Side-chain substitutions in a minibinder for a HEPN domain protein

The starting design is a minibinder of 63 residues with three helices, and the prediction finds no reliable way to seat it on its target, a HEPN domain-containing protein from the TACK group.

Target sequence: MGNPSHHAKIAEENFRGALAELENGRFSNVGLLCLRALEQMIEACASKEHLHFHEHPRIAHMDRRSWLKAHHPDLLVIWDQLWGIYGALGYGGQNGERAEQALTMLKKCLGELSKREKIEIGGL

Starting design: SLNLDLSDPKLREGARGFVKEHFADDLPEAIEFFEVARDNDTDPTMAGFFEMLVEELRKLKAA

The two are predicted to dock like this:
């Protein structure tokens, strides 16, 4: 069980981890860590409303997507693209351009959520 | 640039593992999710990859 600041701290850790993996050329890890950072930021936002999607982990990503669609529909394209990039980086071709794209989109999305939801996240 | 070879059977095998791992519990909603993503991506390689994910999800649903 987590609170907003706990999830935001994990989101920051995953974002910093994605930056480190990009620096070291481990691009499939960039995709995974970008998704985990966004998931944790959504959990931080949702926990303010006493929603804890992580308690049902097999469908949590669809619940997080639905939450994002309902509360921040203009950010939904970033969620969809991060899932596609993660799939491509993990099971297909490898390149730094898509890993950098993922981080750029993630940084924008985390920044917007931080501002709109008033949840501080460092490293942006 | 993204170097996905959409004709490579190893990419399709990876796509099947990916959807089985992450989306097996709600196949109709996952199909809709990736159909929307396919239709909204202007990069033909990414749209093709989303279509591949949809195809593999449909095979899982039919099995």
């Amino acid at each position: 069980m987590g609170n907003p600041s706990h999830h935001a701290k994990i989101a920051e850790e995953n974002f910093r981890g994605a930056l480190a993996e990009l620096e070291n050329g481990r691009f499939s890890n960039v995709g995974l860590l970008c998704l985990r950072a966004l998931e944790q930021m959504i959990e931080a936002c949702a926990s303010k409303e006493h929603l804890h999607f992580h308690e049902h982990p097999r469908i949590a990503h669809m619940d997080r997507r639905s939450w994002l669609k309902a509360h921040h529909p203009d950010l939904l394209v970033i969620w969809d693209q991060l899932w596609g990039i993660y799939g491509a980086l993990g099971y297909g071709g490898q390149n730094g351009e898509r890993a950098e794209q993922a981080l750029t989109m993630l940084k924008k999305c985390l920044g917007e959520l931080s501002k709109r939801e008033k949840i501080e996240i460092g490293g942006l | 640039s993204l170097n996905l070879d959409l004709s490579d059977p190893k990419l399709r095998e990876g796509a099947r593992g990916f959807v089985k791992e992450h989306f097996a519990d709600d196949l109709p909603e996952a199909i809709e999710f990736f159909e929307v993503a396919r239709d909204n991506d202007t990069d033909p390689t990414m749209a093709g990859f989303f279509e591949m994910l949809v195809e593999e999800l449909r095979k899982l649903k039919a099995a």

All structures and outcomes here come from computation, and none has been measured in the laboratory. Each round makes one substitution in the template, the best design so far, and compares the result with it.

Round 1. Changing phenylalanine 23 to tyrosine, in the binder's first helix, gives a design that ranks worse. The substitution adds a polar hydroxyl to the ring, but neither version has a dependable placement on the target, so contacts cannot explain the decline. The starting design remains the template.

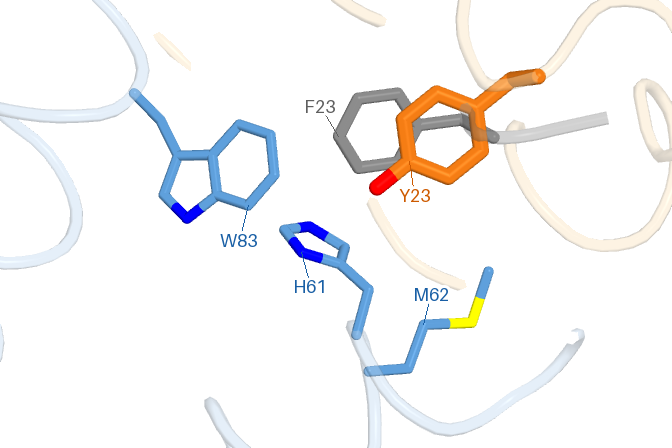
Phenylalanine 23 to tyrosine with target His61, Met62 and Trp83, showing the old side chain in gray, the new one in orange and the target's residues in blue. The close-ups each come from a single predicted structure, whose polar contacts are dashed; the text counts only contacts that most of the models share.

Round 2. Substituting alanine 37 to proline, in the second helix, leaves the ranking about the same. Proline lacks a backbone amide hydrogen and often disturbs helices, but with the binding mode still unsettled, this tie says little about what the position tolerates. Ala37 stays.

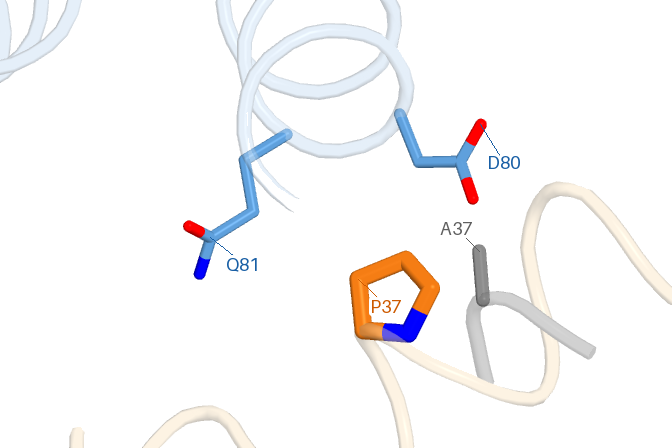
Alanine 37 to proline, shown with target Asp80 and Gln81.

Round 3. Leucine 2 to isoleucine, in the loop at the binder's amino terminus, makes no appreciable difference to the prediction. The two hydrophobic side chains differ only in where they branch, and neither yields a well-defined complex. The template is unchanged.

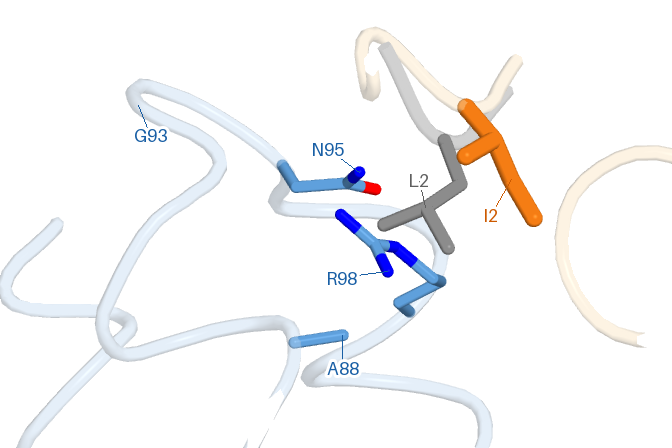
Leucine 2 to isoleucine, shown with target Ala88, Gly93, Asn95 and Arg98.

Round 4. With histidine 22 to glycine, in the first helix, the design comes out behind in the prediction. Glycine removes the imidazole ring and frees the backbone, which may loosen the helix, though there are no trustworthy contacts to test that idea against. His22 is retained.

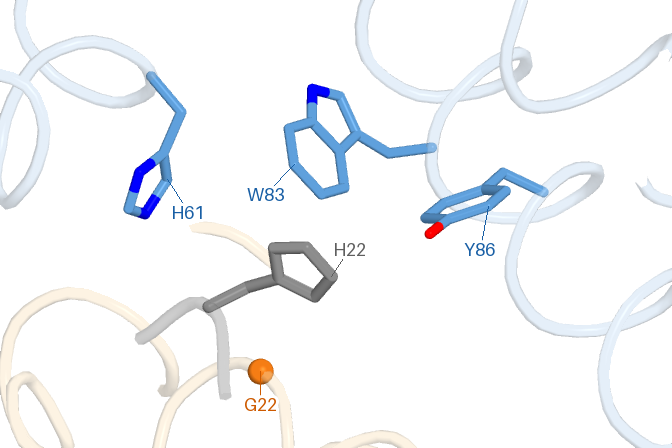
Histidine 22 to glycine, shown with target His61, Trp83 and Tyr86.

Round 5. Phenylalanine 23 to valine is predicted to weaken binding, and the placement stays uncertain. Both a smaller aliphatic group and a more polar ring have now fallen behind at this position in the first helix. That suggests a preference for a large, nonpolar side chain, and Phe23 is kept.

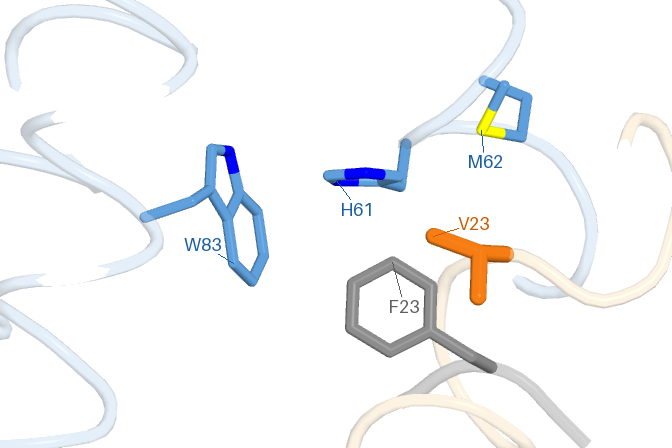
Phenylalanine 23 to valine, shown with target His61, Met62 and Trp83.

Round 6. The ranking holds roughly level after glutamate 29 to aspartate, in the second helix. The side chain keeps its negative charge and loses one methylene group, while the binder still lacks a definite position on the target. The substitution is not adopted.

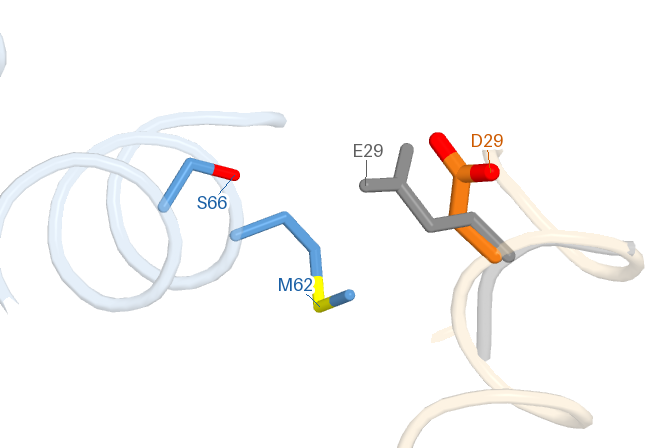
Glutamate 29 to aspartate, shown with target Met62 and Ser66.

Round 7. Leucine 2 to serine also ranks about even with the template. This terminal position has now taken a hydrophobic and a small polar replacement with little effect, and neither settles how the binder sits. Leu2 remains.

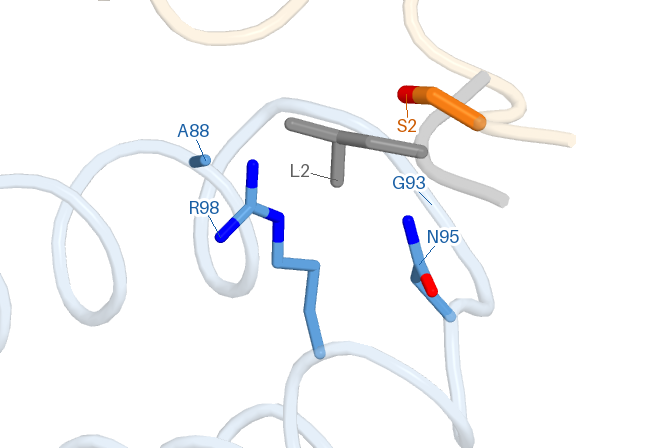
Leucine 2 to serine, shown with target Ala88, Gly93, Asn95 and Arg98.

Round 8. On changing phenylalanine 33 to methionine, in the second helix, the modelled interaction gets far stronger. The binder now takes up a well-defined position, with Met33 lying against target Arg65, Asp80 and Trp83. Methionine is hydrophobic but slender and flexible, so it plausibly fits between the indole and the two charged side chains where a rigid ring could not. This design becomes the template.

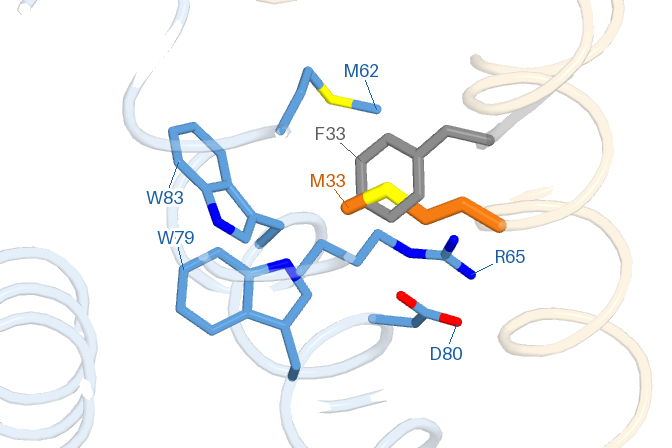
Phenylalanine 33 to methionine, shown with target Met62, Arg65, Trp79, Asp80 and Trp83.

Round 9. Valine 36 to isoleucine, about one helical turn further along, ranks better. Both side chains rest on target Val77, and the extra carbon of isoleucine may fill that hydrophobic contact more completely. Binder Glu32 also gains a salt bridge with target Arg65, so some of the benefit may be indirect. Ile36 is carried forward with Met33.

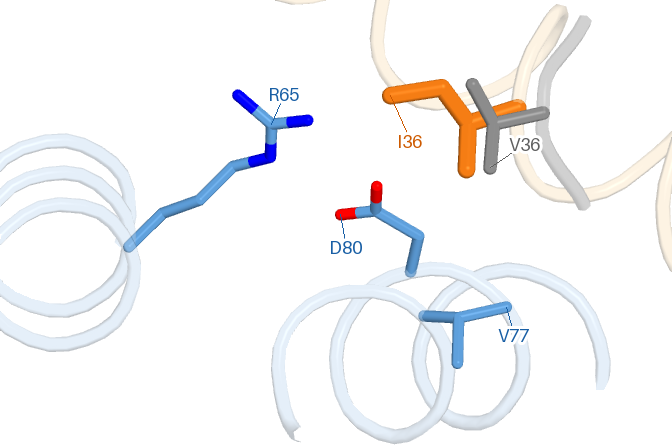
Valine 36 to isoleucine, shown with target Arg65, Val77 and Asp80.

Round 10. Phenylalanine 18 to methionine, in the first helix, is expected to give a much weaker binder. The ring packs against target Trp83, Tyr86 and Gly87, whereas methionine keeps Trp83 and Gly87 but loses Tyr86. A broad, flat side chain probably suits this aromatic patch better than a thin one. Elsewhere, binder Asn3 gains a hydrogen bond to the backbone of target Gln94 and binder Leu4 meets target Ala88, but these do not compensate. Phe18 stays.

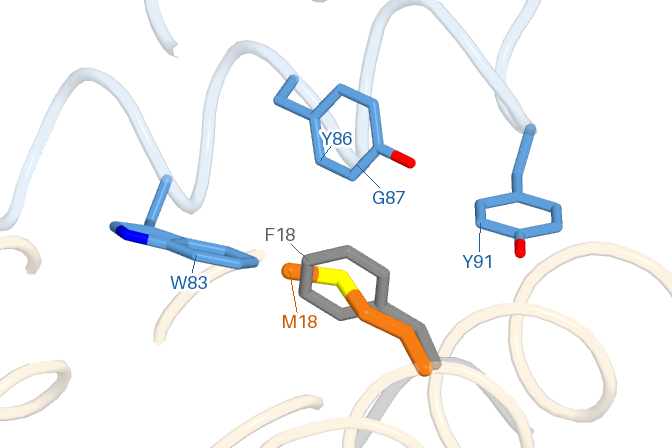
Phenylalanine 18 to methionine, shown with target Trp83, Tyr86, Gly87 and Tyr91.

Round 11. Glutamate 32 to aspartate, in the second helix, leaves the modelled interaction essentially unchanged. Glutamate forms salt bridges with target Arg65 and Lys69, while the shorter aspartate reaches only Arg65. Binder Leu2 also loses touch with target Asn95. The tie suggests that neither lost contact contributes much, and the template keeps Glu32.

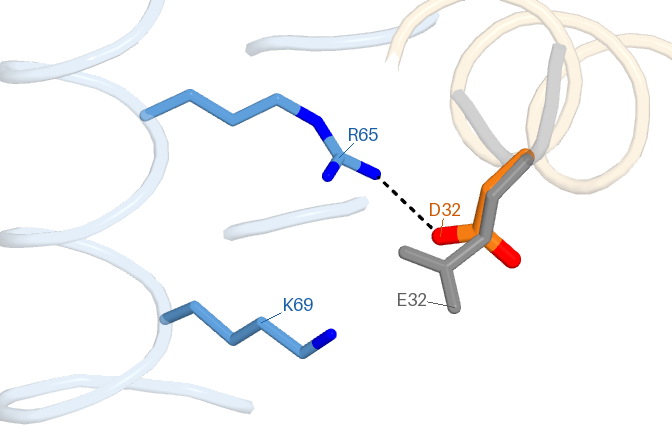
Glutamate 32 to aspartate, shown with target Arg65 and Lys69.

Round 12. Glycine 14 to tyrosine, in the first helix, is predicted to strengthen binding. Glycine only grazes target Tyr91, but tyrosine lies against target Gly87, Gly90 and Tyr91 and hydrogen-bonds to the backbone of Gly87. The target's glycines leave its main chain exposed, which likely gives the ring both room and a polar partner. The gain comes even though binder Ser1 loses a backbone hydrogen bond to target Asn95 and binder Leu2 leaves target Asn95 and Arg98. Tyr14 joins the template.

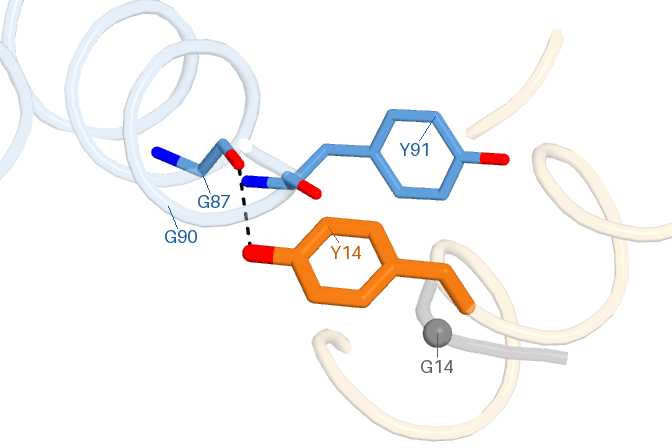
Glycine 14 to tyrosine, shown with target Gly87, Gly90 and Tyr91.

Round 13. The design with phenylalanine 18 to aspartate ranks worse. The short, charged side chain makes no lasting contact with the target, giving up Trp83, Tyr86 and Gly87, and binder Tyr14 no longer packs against target Gly90. As with methionine, the likely cost is the loss of a ring that covers the aromatic patch. Phe18 is again retained.

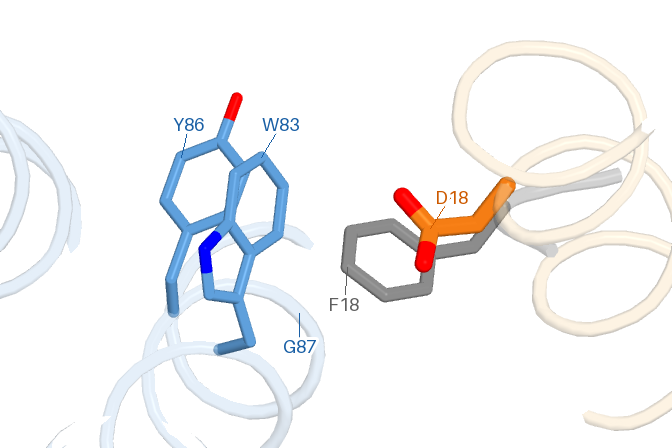
Phenylalanine 18 to aspartate, shown with target Trp83, Tyr86 and Gly87.

Round 14. After leucine 53 to tyrosine, in the third helix, the modelled interaction gets weaker. Tyrosine packs against target Gly84, which leucine only brushes, but binder Asp8 loses its hydrogen bond to target Tyr91 and binder Phe50 loses its contact with target Gln81. The bulkier ring may win its own contact by displacing others. Leu53 stays.

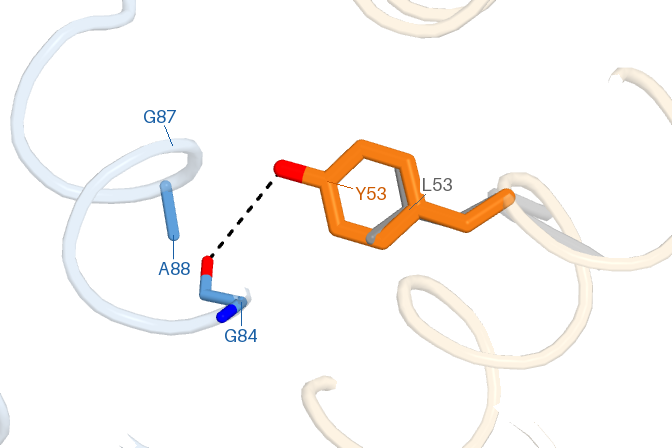
Leucine 53 to tyrosine, shown with target Gly84, Gly87 and Ala88.

Round 15. Phenylalanine 49 to isoleucine, also in the third helix, comes out behind in the prediction. The ring lies over target Gly87 and Ala88, whereas isoleucine makes only a glancing contact with Ala88. Such small target residues leave a shallow surface that a shorter, branched side chain seems unable to cover. The substitution is dropped.

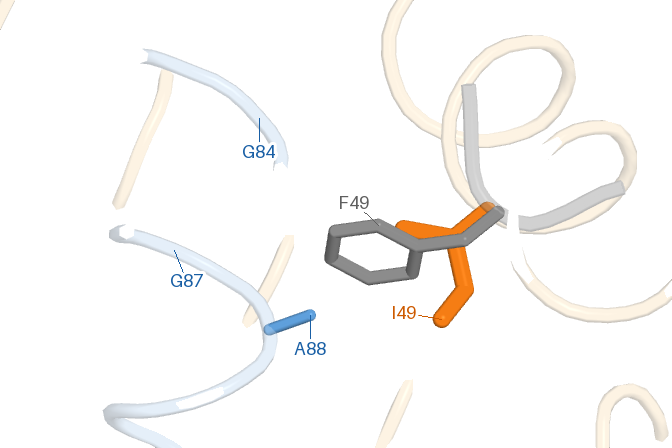
Phenylalanine 49 to isoleucine, shown with target Gly84, Gly87 and Ala88.

Round 16. Asparagine 3 to valine, in the amino-terminal loop, ranks about the same. A hydrogen bond to target Arg98 gives way to packing against target Gly93. Either the two contacts are of similar worth or this loop adds little in both cases. The template keeps Asn3.

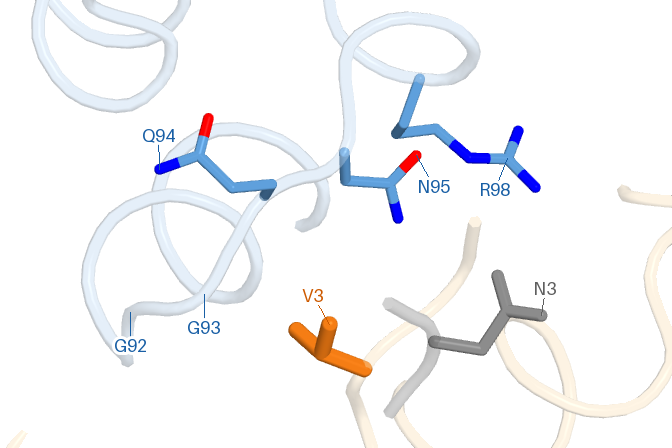
Asparagine 3 to valine, shown with target Gly92, Gly93, Gln94, Asn95 and Arg98.

Round 17. Phenylalanine 49 to methionine is expected to make a weaker binder. Methionine packs against target Ala88 but, like isoleucine, misses Gly87. Hydrophobic character alone therefore appears insufficient, and the breadth of the ring is probably what spans both residues. Phe49 is kept.

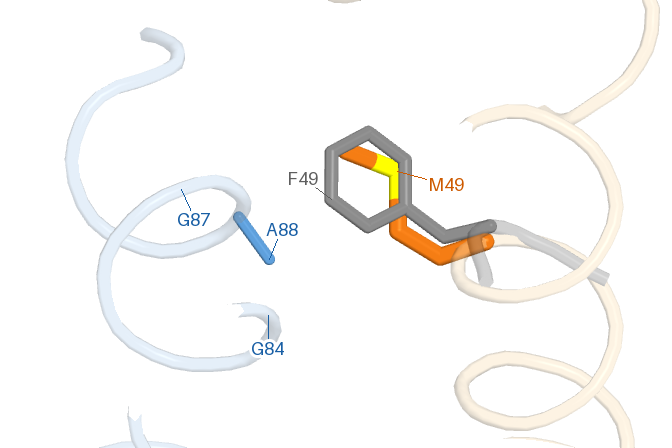
Phenylalanine 49 to methionine, shown with target Gly84, Gly87 and Ala88.

The best design is the template from round 12, which carries phenylalanine 33 to methionine, valine 36 to isoleucine and glycine 14 to tyrosine. It ranks far better than the start, and its interface is predicted with confidence.

Final design: SLNLDLSDPKLREYARGFVKEHFADDLPEAIEMFEIARDNDTDPTMAGFFEMLVEELRKLKAA

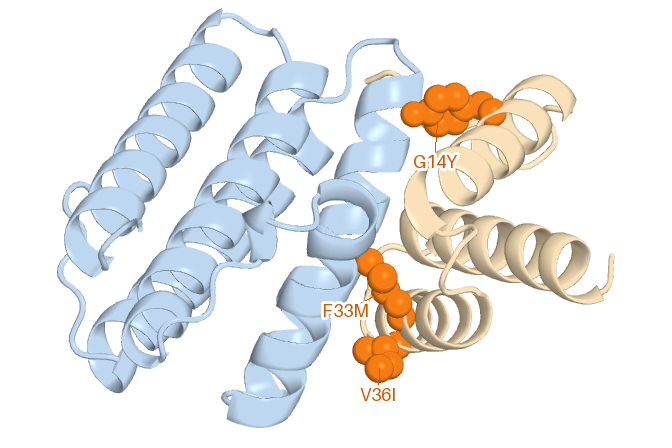
The whole final complex, with the target in pale blue, the binder in pale orange and the side chains that differ from the start as orange spheres.

The predictions favor a binder that covers the target's helical surface from Val77 to Tyr91, with Trp83 as a hub. Binder Phe18, His22, Phe23, Met33 and Phe34 all gather on that tryptophan, and Phe23 also reaches target His61 and Met62. Position 33 does best with flexible methionine, and position 36 with isoleucine against target Val77. Around target Gly87, aromatic rings are preferred: tyrosine at 14, with its hydrogen bond to the backbone, and phenylalanine at 18 and 49.

Polar contacts border this core. Binder Asp25 pairs with target Arg58, Glu32 with Arg65 and Lys69, and Asp43 with Arg98, while binder Asp8 and Asp41 supply hydrogen bonds. Of these, only position 32 was varied, and either acid serves there. The substitutions at positions 2 and 3 made little difference.

The predictions argue against giving up the rings at 18 and 49, placing phenylalanine at 33, or enlarging Leu53 to tyrosine. They also disfavor glycine at 22 and tyrosine or valine at 23, although those were tried only before the binder had a settled position.